Side-chain swaps in a minibinder against a DUF1795 protein

The target is a DUF1795 domain-containing protein from Flavobacterium.

Target sequence: MKQKIFYTLLICFNLSFAQERFESKTFGFSIDIPEGWVIDNGDDVTIVPPDTILSEAEKDDLFKDGYLVSLVHSIKPHNRIYPHMTFSMVLNIIDDFDIFKKEVTSGLKKVDYYDNFKILVEPTEIIINNNKYLYLIMTYTTENSDQVIRNTVYLTRYKKYVYQMEFLDIPSEDDYSKLYSELIKTVKIE

Starting binder: MIVRIFDDNGLLVIFQGILPRKAAKKIIEYLRQQGPRRIFYKKDGVIRELKDVDELERVLEDSLS

Backbone model:
């Protein structure tokens, strides 16, 4: 009886799964990919001034500067929002955190492209793994549904970029806030 | 979907994730009021340059359907 238990524990240990991670060495960003989530290879559009001269390598780099990764739950229906996360960055043109917070807050109050838009949590400073983040939550609806979509946003500045991390869910269907709060702890920006 | 708009000073606007129809309309209206722009579309790792704002509008509508 006792010796049979030993073999069972050994088998269970061998079935342990390694944690998957997304990593961009170019932008120094990495995050865990939760089980049941896949990378979303959505379309990208980039619009530049008419006199811009770009090599093929420069065109490819242009698309990388504003996009890191999007993750969706393993089911992706047409024209519907499901649990969804998107990580990207923009050029950091503001060195002072208080000015950065003021500009984000001002921009958020000018949003007019969502239906029934509300700022649930005003931009506020939080610390995660010794990194300073701006944290905010907004809600809205879409033209096709009365269900409230929640977008939980983390912004952090590092060197020449502002890293934007957006976590979307529909709390009335499934609340992903606990998963999202654990995932943000797995972010590394070097 | 990501939409990036650059001006002479760098990145002007970015939309990411699921693009709302109101945002798509505002992008198209903005671009119609501006002079010519170069528009690059990346799908499945292939980059092509779109001819004009009308082609962009069709691309955005296809992505929203």

All structures and binding outcomes here are computed predictions, not measurements.

The first variant is Lys42Pro. The binder's Lys42, in its third strand, pairs backbones with target Asp44 and rests against target Phe63. Versus the starting design, this variant is probably the weaker binder. No reliable bound arrangement emerges, plausibly because proline lacks an amide hydrogen and fits poorly in a paired strand.

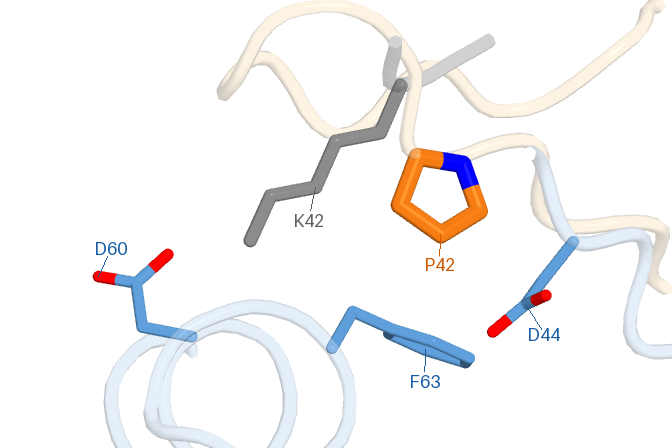
Lys42Pro, with the old side chain gray, the new one orange, and target Asp44, Asp60 and Phe63 blue. Here and below, any dashes link polar atoms that lie close in one sampled model; only those that persist from model to model count as bonds in the text.

Lys22Asn/Asp62Glu changes two helical residues: Lys22 forms a salt bridge with target Asp115, while Asp62 has no lasting partner. The pair makes no predicted difference to complex formation. Neither new residue holds a contact, which suggests that the salt bridge is dispensable.

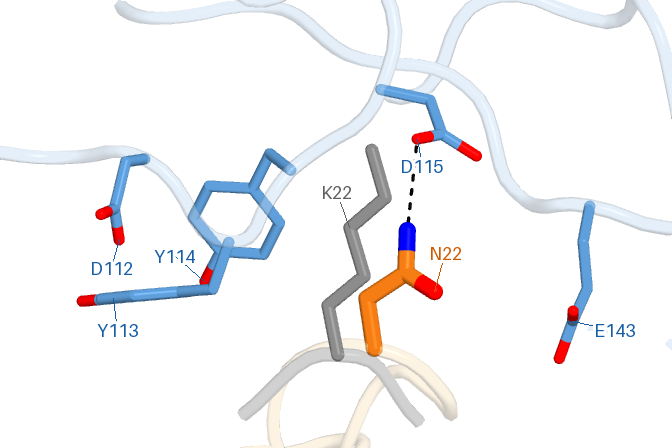
Lys22Asn near target Asp112, Tyr113, Tyr114 and Asp115.

Ile14Val/Arg38Ala/Tyr41Gln alters three strand residues. Ile14 grazes target Gln164, Arg38 engages target Val48, Pro50 and Thr52, and Tyr41 hydrogen-bonds to target Asp43 and touches target Val45. Together, the swaps compromise predicted affinity. The binder finds no dependable placement. Losing the larger side chains at 38 and 41 may be responsible, but neither swap is isolated.

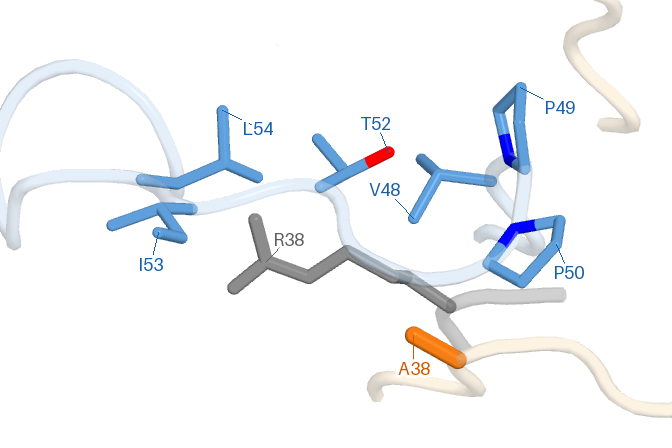
Arg38Ala near target Val48, Pro50 and Thr52.

Ile14Val/Lys22His/Leu31Val revisits the light contact with target Gln164 and the bridge to target Asp115, and shortens a leucine lying against target Ile47. This variant probably binds as well as the current lead, still the starting design. His22 bonds to the target's Asp112 backbone and meets its Tyr113 and Tyr114, perhaps offsetting the contact lost at both valines.

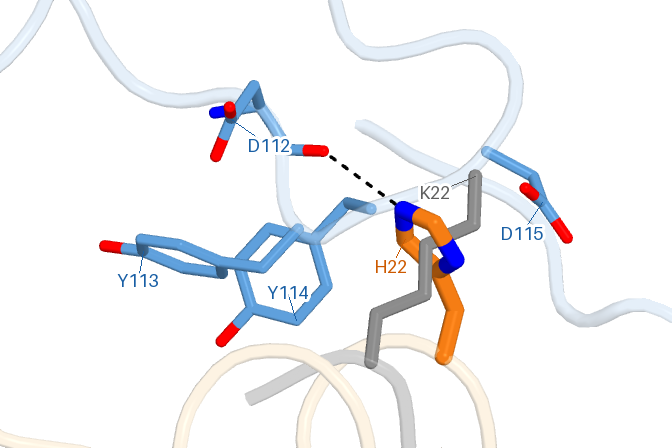
Lys22His beside target Asp112, Tyr113, Tyr114 and Asp115.

Ile47Ala trims the binder's own Ile47, a fourth-strand residue touching target Phe63. The computed effect on complex formation is neutral. Alanine still reaches the ring, so bulk seems unnecessary here.

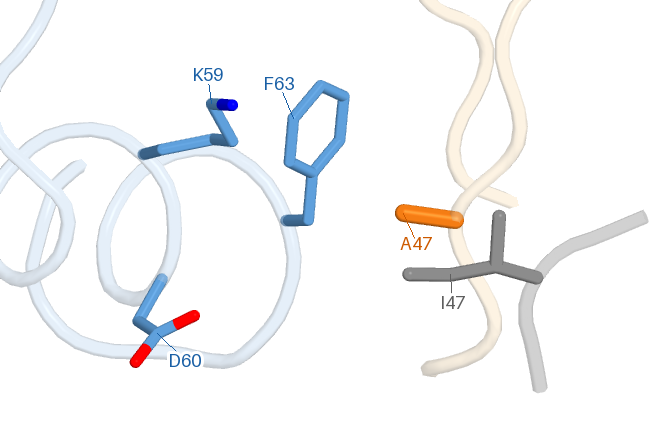
Ile47Ala with target Lys59, Asp60 and Phe63.

Ile47Val/Leu56Ile changes that same neighbor of target Phe63, along with a second-helix leucine that meets target Val45. Predicted affinity is conserved. Val47 keeps its contact and Ile56 only brushes its partner, a loosening the interface appears to tolerate.

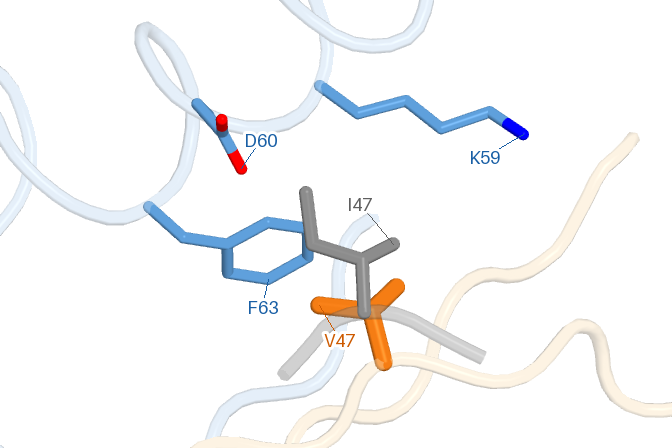
Ile47Val with target Lys59, Asp60 and Phe63.

Val3Ile enlarges a first-strand residue sitting against target Val45. Versus the current lead, this variant is probably the stronger binder, and it is carried forward. Ile3 keeps the same partner, while binder Ile18 gains contact with target Leu168. The extra carbon may fill the hydrophobic space beside the paired strands more snugly.

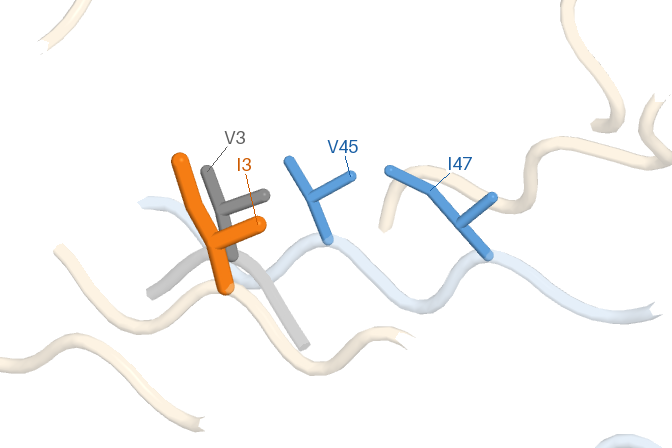
Val3Ile beside target Val45 and Ile47.

Met1His/Ala23Val/Arg38Val replaces Met1, which touches target Asp43, Ala23, which faces target Tyr113, and Arg38, which bonds to the backbone of target Val48 and Thr52. The predicted consequence for complex formation is a large loss. With no credible bound structure, the cause is uncertain. Val23 might crowd the tyrosine, and Val38 has no side-chain hydrogen bond to offer.

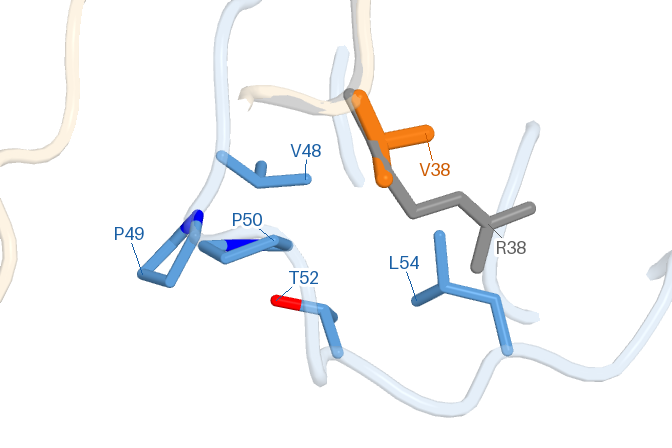
Arg38Val near target Val48, Pro50 and Thr52, with the variant superimposed on the earlier design's pose.

Pro20Asn/Arg38His changes a loop proline resting on target Tyr114 and the same arginine, whose charge lies close to target Lys59. These swaps improve predicted affinity, and the variant becomes the current lead. Asn20 keeps the tyrosine contact and bonds to the backbone of target Tyr113. His38 retains the pairing with target Val48 and bonds to the backbone of target Pro50. The new bonds and reduced charge repulsion may outweigh losses elsewhere, including binder Gln16's bond to target Glu166, though neither swap can be credited alone.

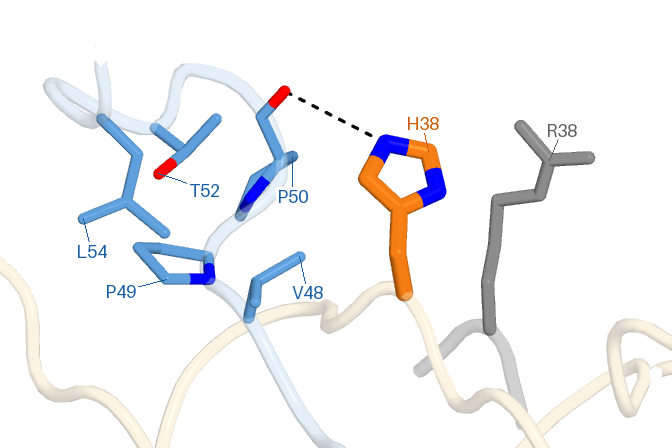
Arg38His near target Val48, Pro50 and Thr52.

Phe6Tyr/Arg21Lys/Ser63Tyr comes next. Phe6, in the first strand, pairs with target Ile47 and lies across target Thr46 and Val48, while the two helical residues have no persistent contacts in the current lead. The variant is probably the stronger binder, and all three swaps are kept. Tyr6 preserves the old contacts, reaches target Leu62 and hydrogen-bonds to target Asp65. Lys21 and Tyr63 bond through their backbones to target Glu143 and Arg80 respectively, and Tyr63 also leans on that arginine. Any of these additions could contribute.

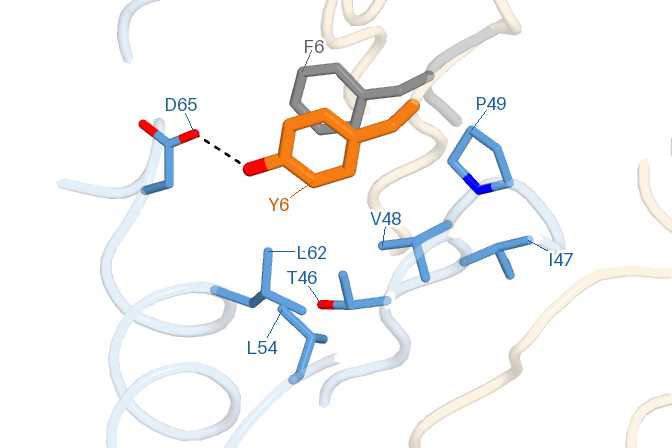
Phe6Tyr among target Thr46, Val48, Leu62 and Asp65.

In Leu12Pro/Phe15Ser/His38Arg, the old leucine skims target Asp65, Gly66 and Val90, the phenylalanine meets target Tyr113, and the histidine holds target Val48 and Pro50. Complex formation suffers a large predicted loss. The binder shifts, with Pro12 touching target Val162, Ser15 missing the tyrosine and Arg38 again near target Lys59. A distorted second strand, lost aromatic contact and renewed repulsion are all plausible causes.

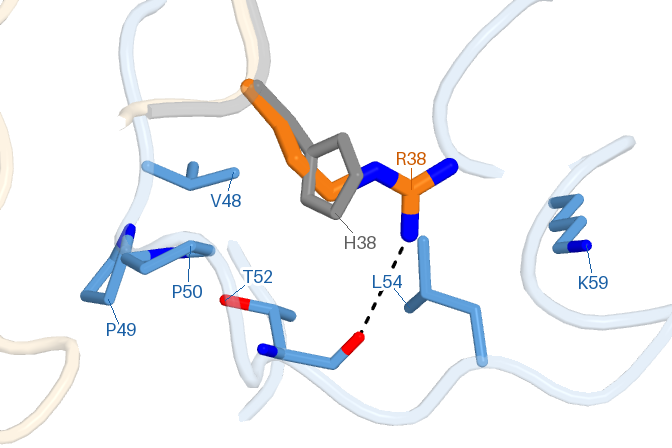
His38Arg near target Val48, Pro50 and Lys59, with the old binder superimposed on the new pose.

Ile14Phe/Phe15Ser changes adjacent second-strand residues: Ile14 now sits against target Gly66 and Val90, and Phe15 against target Tyr113. Introduced together, the swaps severely compromise predicted affinity. The binder shifts, placing Phe14 on target Tyr113 and Tyr114 and leaving Ser15 only glancing contacts. A ring at 14 apparently cannot stand in for one at 15, perhaps because neighboring strand side chains point in opposite directions.

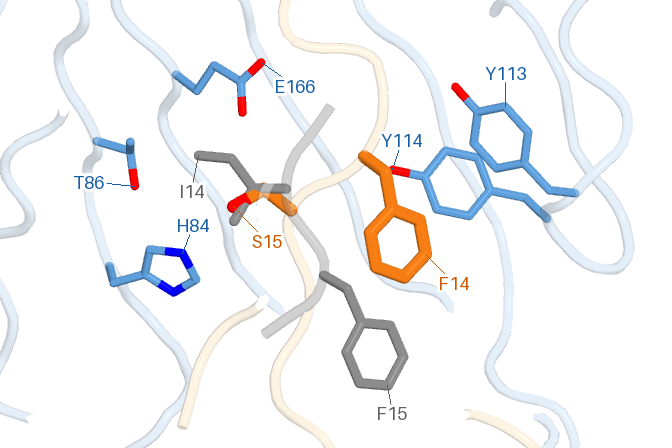
Ile14Phe/Phe15Ser near target Tyr113, Tyr114 and Glu166, with the old binder superimposed on the new pose.

Val13Ile enlarges a second-strand residue that does not consistently reach the target. The variant is probably as good a binder as the current lead, which stays. Ile13 finds no partner either, which likely explains the unchanged result.

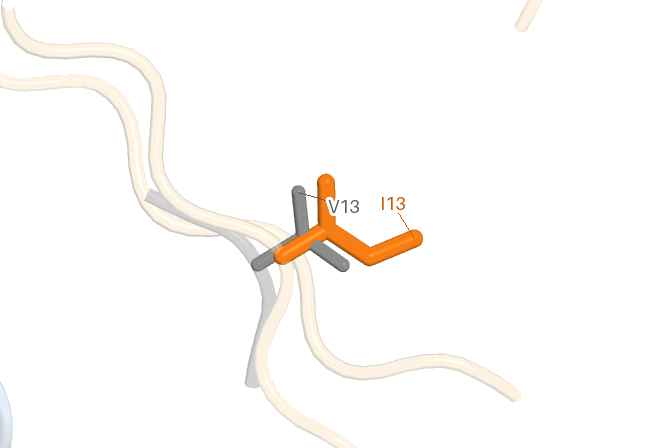
Val13Ile, with no target residue near enough to show.

Ile2Arg replaces a first-strand residue that pairs with target Asp43 and Val45 and rests against target Tyr67. The predicted consequence for complex formation is a loss. Arg2 keeps those contacts and adds target Asp44, so the local picture does not explain the result. Farther away, binder Gln16 loses a bond to target Thr86, and binder Asn20 and Lys21 lose contacts with target Glu143, hinting at a subtly altered fit.

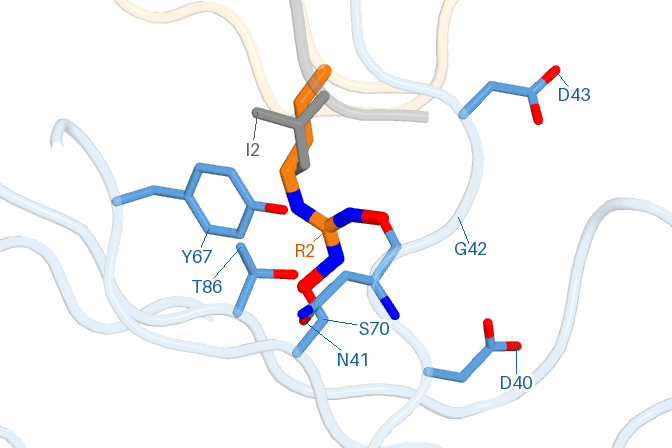
Ile2Arg near target Asp43, Tyr67 and Thr86.

Pro36Lys changes a loop residue in faint contact with target Pro50. Predicted affinity is conserved, and the swap is not retained. Lys36 is just as peripheral, and binder Tyr41 loses contact with target Val45 at no evident cost.

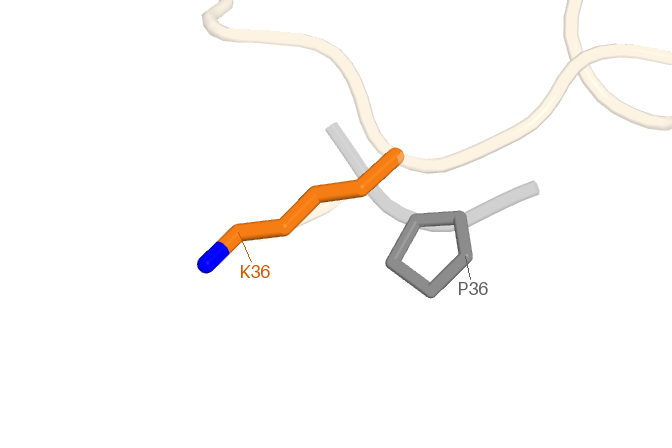
Pro36Lys, with no target residue near enough to show.

The best design overall is Val3Ile/Phe6Tyr/Pro20Asn/Arg21Lys/Arg38His/Ser63Tyr. It is predicted to bind far better than the start, with a confidently modelled interface.

Final binder: MIIRIYDDNGLLVIFQGILNKKAAKKIIEYLRQQGPRHIFYKKDGVIRELKDVDELERVLEDYLS

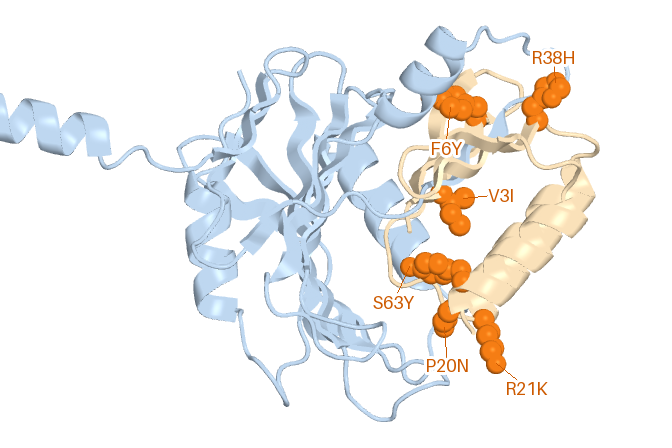
The final complex, with the target pale blue, the binder pale orange and the changed side chains as orange spheres.

The predictions favor a binder whose first and third strands pair with the target's backbone from Asp43 to Val48. Along these strands they favor isoleucine at binder positions 2 and 3, against target Tyr67 and Val45, a tyrosine at 6 that reaches target Asp65, and a hydrogen-bonding histidine at 38 beside target Pro50. Elsewhere they favor an aliphatic residue at 14, an aromatic ring at 15 against target Tyr113, an asparagine at 20 bonding to that tyrosine's backbone, and a tyrosine at 63 against target Arg80. Only Val3Ile shows a predicted gain by itself, and the other gains belong to combinations.

Binder positions 13, 22, 31, 36, 47, 56 and 62 tolerate the swaps tried, without predicted benefit. The predictions argue against proline at 42 and arginine at 2. On the less direct evidence of combined swaps, they also discourage proline at 12, removing the ring at 15, and alanine or valine at 38.